Student: The target is a bacterial GIY-YIG nuclease family protein, with this sequence: MGAQAVSYQLLLQVREGLRLEIGALGPCRLPAGLYVYTGSARRGLEARIARHRRREKPRRWHIDWLTTHPAVEILAVLRSTLPECELNRATAGEIPVPGFGASDCRTGCGAHLKWIGP

The binder starts as this nanobody, with both chains numbered sequentially: EVQLVESGGGVVQPGGSLRLSCAASGFIFLFYDMEWVRQAPGKGPEWVSSINFDGSITLYADSVKGRFTISRDNSKNTLYLQMNSLRPEDTALYYCARGKSAFDTDPGNSGYYSSQGTLVTVSS

This is the structural model for those sequences.
């Protein structure tokens, strides 16, 4: 089995409660604590992860509103051969921002950002 | 707290089969590799099999290759070991263990073993 990683998770620290306008989602509240964001890239997975680590970038995806925020830090990255939605559904957690990162989701995930604890 | 609870052991004749389960709680199961370890009477622990966090990589001790299959169901927080073609030398107390974290900044996590285990006895 020569499977390559196609999806990833970012472990995020949100140091203080946030109130953000996240693109088309509008006003959102995020309690402080640990979060897991699940994403994927058909090509250039490592470049995608490197882009997430940059703080200076245009905000194009919902996650960009978090990774450019000074109270948010990427603590670690997990890489997986699972499809994005399957990886996300296997991750336990609460969904403080419905629809976050889920615009292409056809499986009813609710969101691809999970709060996993303070 | 981390908890791992094994089940499915029992007494079986040589050539028989058993399926072990390990129910995990107290941690996010998806984030960790998992392992099976066994300890025969009067012997030290012996690694049996490992599976990575998303199930894409499985490894086996030479003594069990082709007979045992490790798997996991991340939606149920459960690790499995299907044991076929059992032999008397497979008799042991079987434990599951939490392996390393799948996150790139947490290398070398120590394993956590259940104190109970599940006993497999292969006897005529």
């Amino acid at each position: 089995m020569g499977a390559q990683a196609v999806s990833y998770q970012l472990l995020l620290q949100v140091r203080e409660g946030l109130r953000l306008e996240i693109g088309a989602l509008g006003p959102c509240r995020l309690p402080a604590g640990l979060y897991v964001y699940t994403g994927s890239a058909r090509r250039g997975l490592e470049a995608r992860i490197a882009r997430h680590r940059r703080r200076e970038k245009p905000r194009r995806w919902h996650i960009d509103w978090l990774t450019t925020h000074p109270a948010v830090e990427i603590l670690a990255v997990l890489r997986s051969t699972l499809p994005e939605c399957e990886l996300n559904r296997a991750t336990a957690g609460e969904i403080p921002v419905p629809g976050f990162g889920a615009s292409d989701c056809r499986t009813g995930c609710g969101a691809h950002l999970k709060w996993i604890g303070p | 707290e981390v908890q791992l609870v094994e089940s499915g052991g029992g007494v079986v004749q040589p050539g028989g089969s058993l399926r072990l389960s390990c129910a995990a709680s107290g941690f996010i199961f998806l984030f960790y590799d998992m392992e099976w370890v066994r300890q025969a009477p009067g012997k030290g622990p012996e690694w049996v099999s490992s599976i990575n966090f998303d199930g894409s990589i499985t490894l086996y001790a030479d003594s069990v290759k082709g007979r045992f299959t490790i798997s996991r169901d991340n939606s149920k927080n459960t690790l499995y070991l299907q044991m076929n073609s059992l032999r008397p030398e497979d008799t042991a107390l079987y434990y599951c263990a939490r392996g390393k974290s799948a996150f790139d900044t947490d290398p070398g996590n120590s394993g956590y073993y259940s104190s109970q285990g599940t006993l497999v006895t292969v006897s005529s």

Tutor: All structures and binding effects here are computed predictions that only experiments could confirm.

Student: What does T105D do to the binder?

Tutor: It ranks far worse than the start, which remains the incumbent. Thr105 hydrogen-bonds to the backbone of target Leu75, whereas the aspartate candidate cannot be placed reliably. A negative charge may be unwelcome beside that backbone.

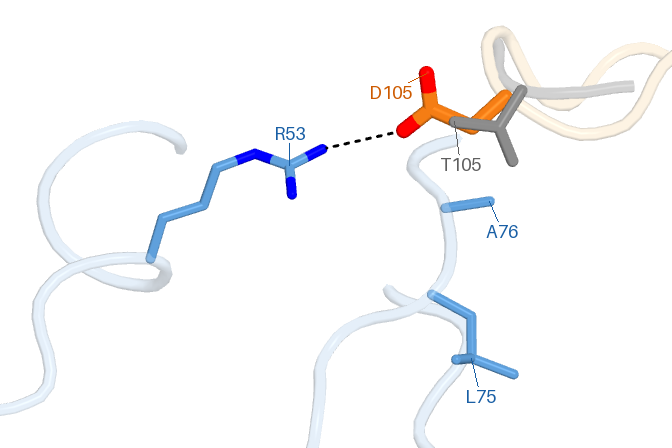
T105D is shown near target Arg53, Leu75 and Ala76, with the old side chain gray, the new one orange and target residues blue. Only one of the repeated predictions is pictured each time, with dashes for its possible hydrogen bonds; some don't hold up in repeat predictions, and the text doesn't count them.

Student: What about I28H with F53H?

Tutor: This candidate is superior by the score and becomes the incumbent. His28 keeps isoleucine's contact with target Ile116 and adds a hydrogen bond to the target's Ala92 backbone. His53 keeps phenylalanine's contact with target Leu78, loses Ser80 and bonds to the Arg79 backbone. Binder Phe103 also gains contact with target Gln9. Histidine's ability to both pack and hydrogen-bond plausibly helps, though neither mutation can be credited alone.

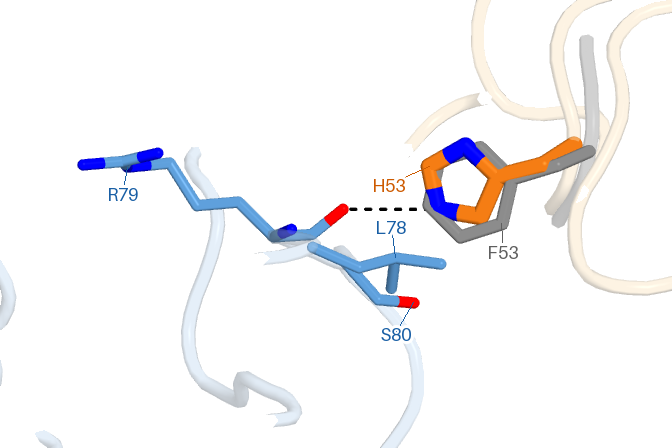
F53H is shown with target Leu78, Arg79 and Ser80.

Student: And F103G?

Tutor: It is far inferior by the score. Phe103 lies against target strand residues Gln9, Leu11, Ala76, Val77 and Leu78. Glycine has no side chain to cover this largely hydrophobic patch, which probably explains why no convincing complex emerges.

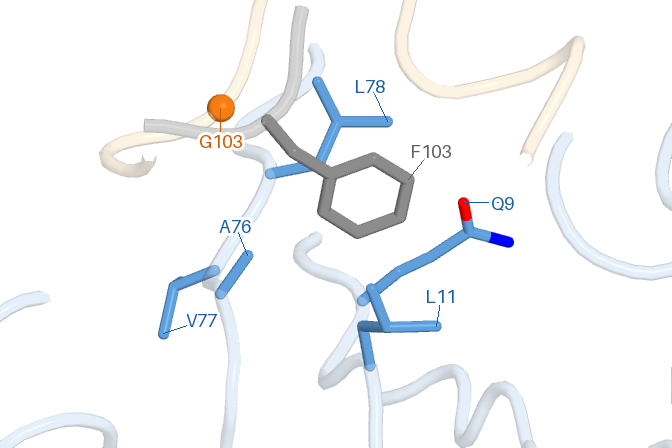
F103G is shown with target Gln9, Leu11, Ala76, Val77 and Leu78.

Student: How does T105V fare?

Tutor: The ranking is essentially unchanged, so Thr105 stays. Valine gives up the hydrogen bond and only grazes target Leu75 and Ala76, while binder Pro107 gains contact with target Leu11. The bond therefore looks dispensable, suggesting that aspartate's problem is its charge.

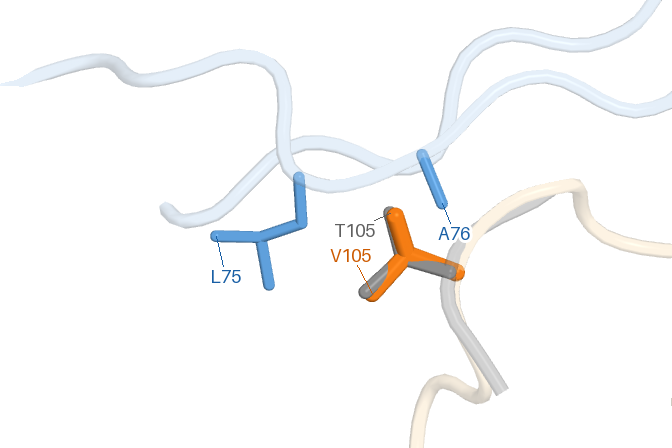
T105V is shown beside target Leu75 and Ala76.

Student: What happens with L30I?

Tutor: It ranks better and is carried forward alongside both histidines. Leucine and isoleucine each rest against the target's helical Leu87 and Ala90, and binder His53 now also touches target Ser80. Branching nearer the backbone may settle the loop differently, but the contacts at position 30 do not themselves explain the gain.

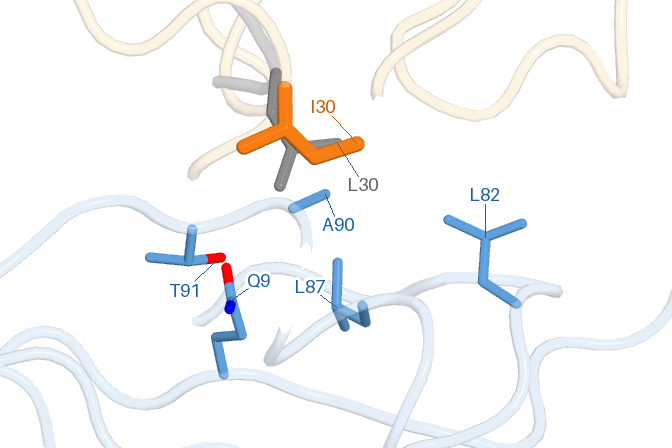
L30I is shown with target Leu82, Leu87, Ala90 and Thr91.

Student: How does D104P compare with that incumbent?

Tutor: It ranks far worse. Asp104 forms a salt bridge with target Arg79, packs against Val77, and hydrogen-bonds to that valine's backbone through both its side chain and its own backbone. The proline candidate has no dependable placement. Proline lacks both the charge and a backbone NH, so it likely cannot engage this strand in the same way.

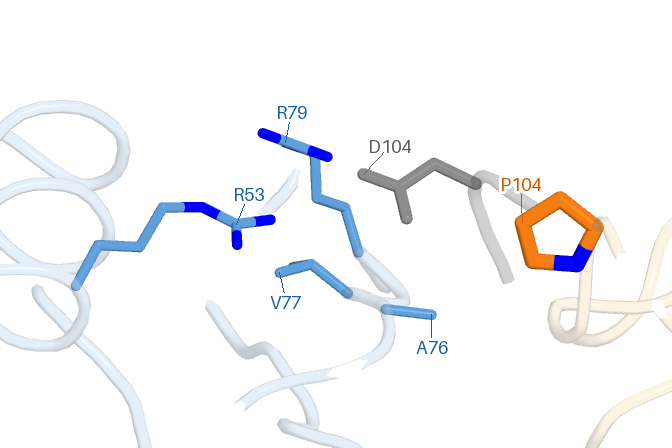
D104P is overlaid on the earlier design's pose near target Val77 and Arg79.

Student: What about F31I together with D54Q?

Tutor: The pair is far inferior by the score. In the incumbent, Phe31 contacts target Val36 and Thr91, while Asp54 hydrogen-bonds to target Ser80 and Thr81 and leans on Leu82. The candidate's position on the target is uncertain. Isoleucine may lack the ring's reach, and glutamine may be too long for those bonds, but their effects cannot be separated.

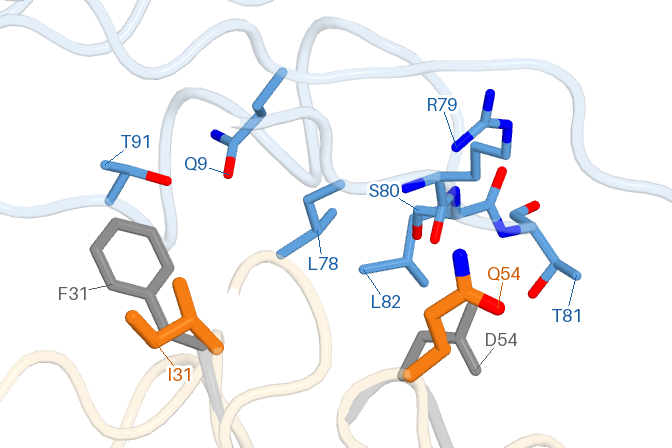
F31I and D54Q are overlaid on the earlier pose near target Ser80, Thr81, Leu82 and Thr91.

Student: And H28Y with I30M?

Tutor: This candidate ranks far worse. Tyr28 still touches target Ile116, but bonds to its backbone instead of Ala92's. Met30 leaves the target's helical Leu87 and Ala90 for loop residues Thr91 and Ala92. Elsewhere, binder Phe31 loses target Thr91, binder His53 loses target Ser80, and binder Asp54 loses its bond to the target's Thr81 backbone. Together, the longer side chains seem to push the interface out of alignment.

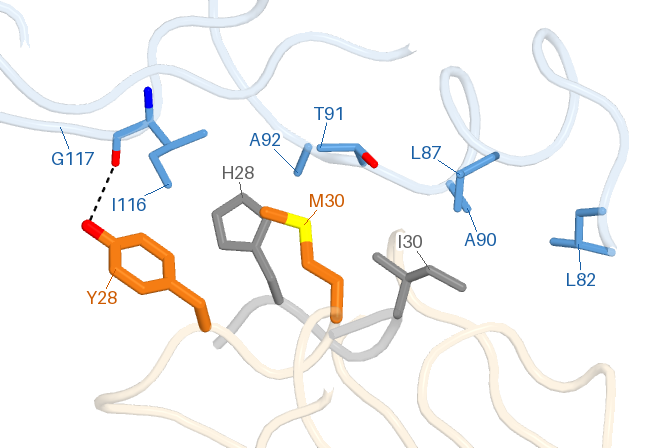
H28Y and I30M are shown with target Leu87, Ala90, Thr91, Ala92 and Ile116.

Student: What comes of H53D plus D54N?

Tutor: A far worse ranking. The incumbent's His53 and Asp54 engage the target from Leu78 to Leu82, where a strand runs into a loop, and the mutated pair yields no trustworthy arrangement. Losing the ring at 53 could be responsible, as could moving the negative charge over from 54.

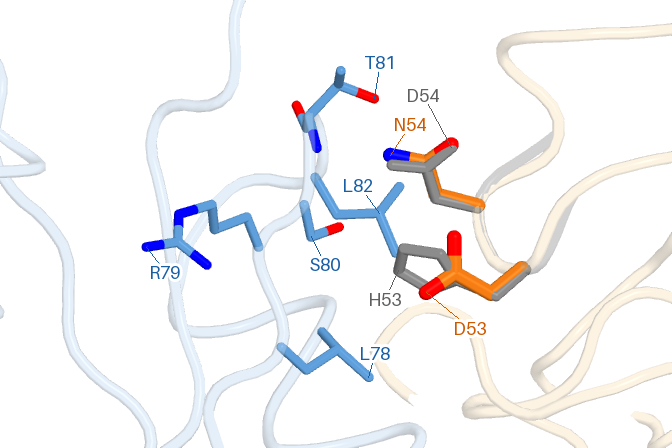
H53D and D54N are overlaid on the earlier pose along target Leu78 through Leu82.

Student: How does D104W do?

Tutor: By the score it is far inferior, and no clear binding mode is predicted. Unlike proline, tryptophan retains a backbone NH, so that alone appears insufficient. Its bulky, neutral ring presumably cannot replace the carboxylate's bonds to target Val77 and Arg79.

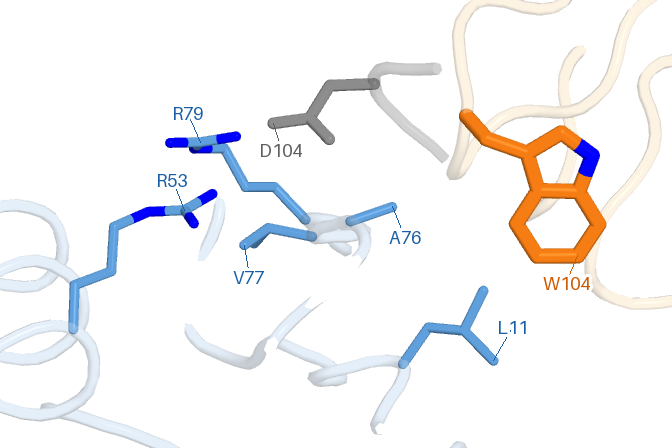
D104W is overlaid on the earlier pose near target Arg53, Val77 and Arg79.

Student: And F31N?

Tutor: It ranks far worse. Phenylalanine's packing against target Val36 and Thr91 gives way to an unresolved interface. Asparagine is smaller and polar, so the site seems to need a substantial hydrophobic surface.

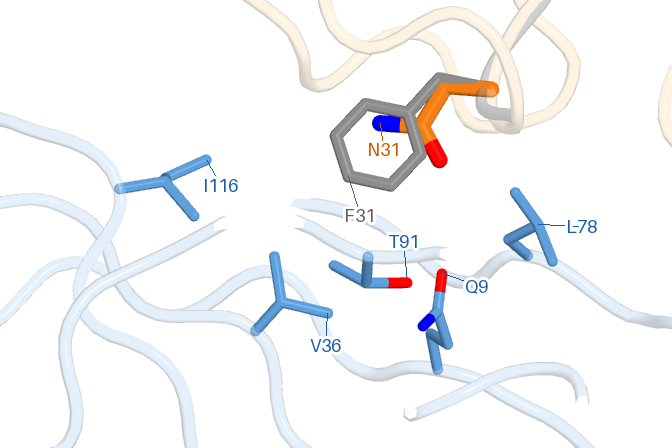
F31N is overlaid on the earlier pose near target Val36 and Thr91.

Student: What does D54W do?

Tutor: This mutation leaves the candidate far inferior by the score, without a credible fit. Aspartate accepts hydrogen bonds from target Ser80 and Thr81, including Thr81's backbone. Tryptophan cannot play that role and may crowd the loop.

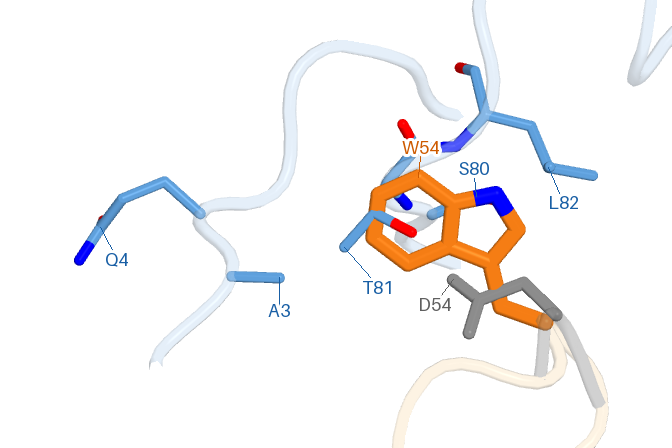
D54W is overlaid on the earlier pose beside target Ser80, Thr81 and Leu82.

Student: What about H53W with A102M?

Tutor: Together they rank far worse. Binder His53 and Ala102 both touch target Leu78, and with both enlarged the complex cannot be modelled with confidence. Crowding around that leucine is plausible, as is losing histidine's bond to target Arg79, but either mutation could be responsible.

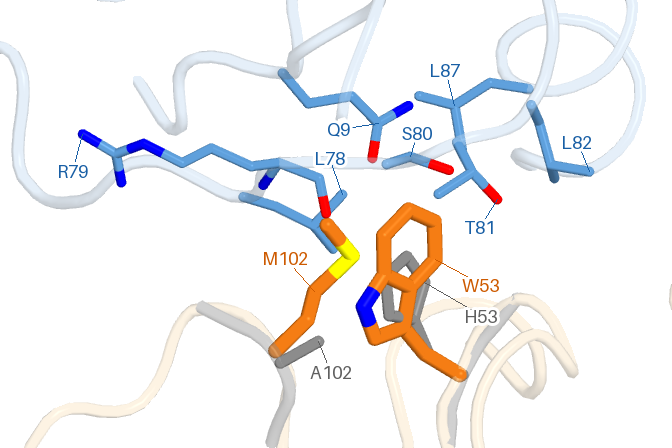
H53W and A102M are overlaid on the earlier pose around target Leu78, Arg79 and Ser80.

Student: How does F103Y compare?

Tutor: It is about level with the incumbent, so Phe103 stays. Tyrosine preserves the ring's contacts and adds a hydrogen bond to target Gln9, while binder Phe31 loses contact with target Val36. The gain and loss may cancel, and either ring appears to suit this patch.

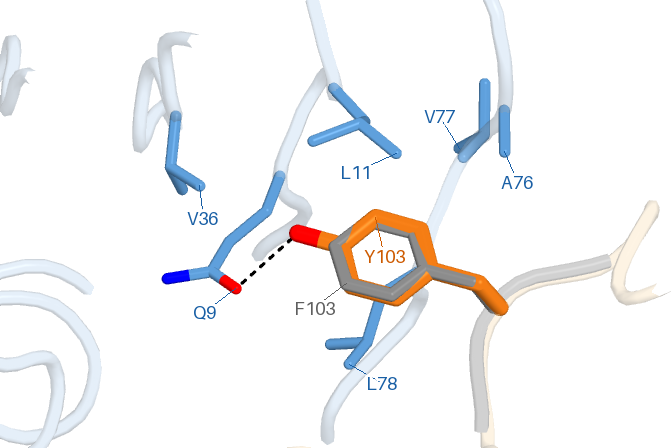
F103Y is shown with target Gln9, Leu11, Val36 and Ala76 through Leu78.

Student: And S56G combined with D104F?

Tutor: That combination is far inferior by the score, and its docking is uncertain. Ser56 only brushes target Ala3 and Thr81, whereas Asp104 bonds to target Val77 and Arg79. Given the other mutations at 104, losing aspartate is the likelier cause, though glycine's effect is not isolated.

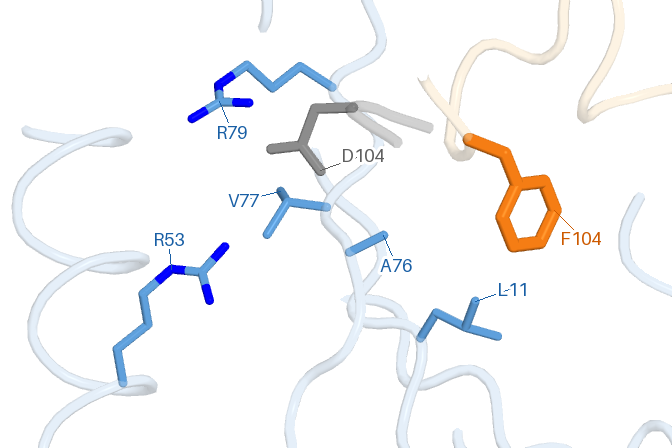
D104F is overlaid on the earlier pose near target Arg53, Val77 and Arg79.

Student: What happens with F103N?

Tutor: It ranks far worse, with no reliable placement. Asparagine probably cannot cover the surface around target Leu11 and Leu78 as phenylalanine does. Alongside glycine and tyrosine, this points to the aromatic ring as the important feature.

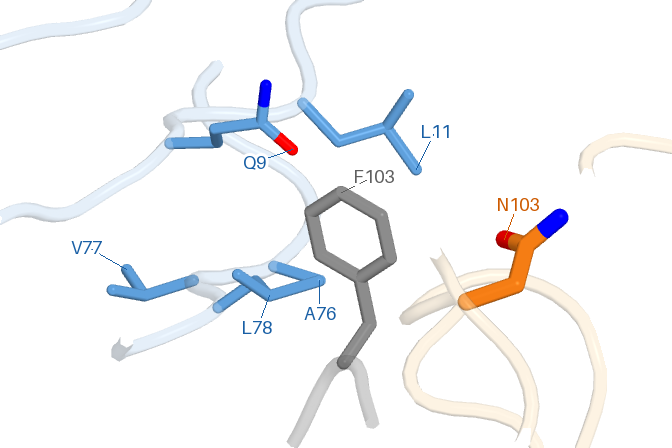
F103N is overlaid on the earlier pose near target Gln9, Leu11 and Leu78.

Student: What about H28Y alone?

Tutor: It ranks worse, so His28 stays. Tyrosine still packs against target Ala92 and Ile116 but lacks the hydrogen bond to Ala92's backbone. That loss may outweigh a new contact between binder Ser56 and target Thr81. The drop is smaller than with I30M included, suggesting that methionine adds to that pair's penalty.

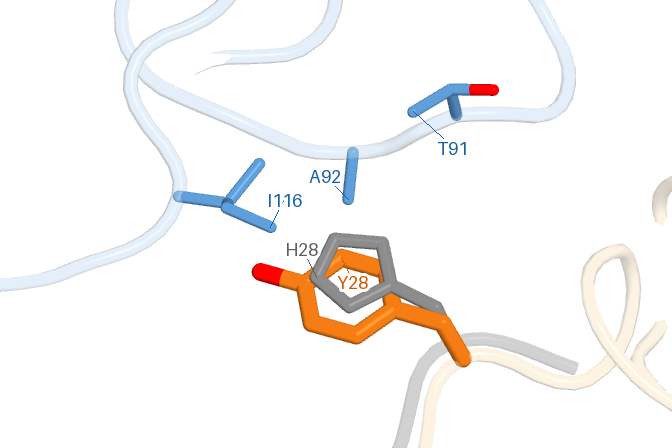
H28Y is shown with target Thr91, Ala92 and Ile116.

Student: Which design is best overall?

Tutor: The incumbent carrying I28H, L30I and F53H ranks far better than the start and has a confidently predicted interface. Its sequence is: EVQLVESGGGVVQPGGSLRLSCAASGFHFIFYDMEWVRQAPGKGPEWVSSINHDGSITLYADSVKGRFTISRDNSKNTLYLQMNSLRPEDTALYYCARGKSAFDTDPGNSGYYSSQGTLVTVSS

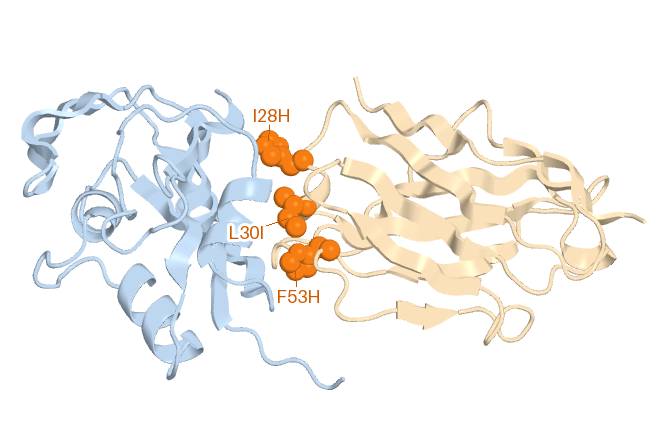
The final complex shows the target in pale blue and the binder in pale orange, with the I28H, L30I and F53H side chains as orange spheres.

Student: What does this target want from a binder?

Tutor: The predictions favor phenylalanine or tyrosine at binder position 103, covering the target strands around Leu11 and Leu78. They favor aspartate at 104 for target Val77 and Arg79, aspartate at 54 for target Ser80 and Thr81, and phenylalanine at 31 for target Val36 and Thr91. Around these, isoleucine at 30 suits the target helix, and histidines at 28 and 53, introduced together, combine packing with hydrogen bonds to the target backbone.

They disfavor removing the rings at 31 or 103, replacing either aspartate, and putting a negative charge at 105, where threonine or valine serves. Extra bulk also looks unhelpful, whether as tyrosine at 28, with or without methionine at 30, or as larger side chains at both 53 and 102.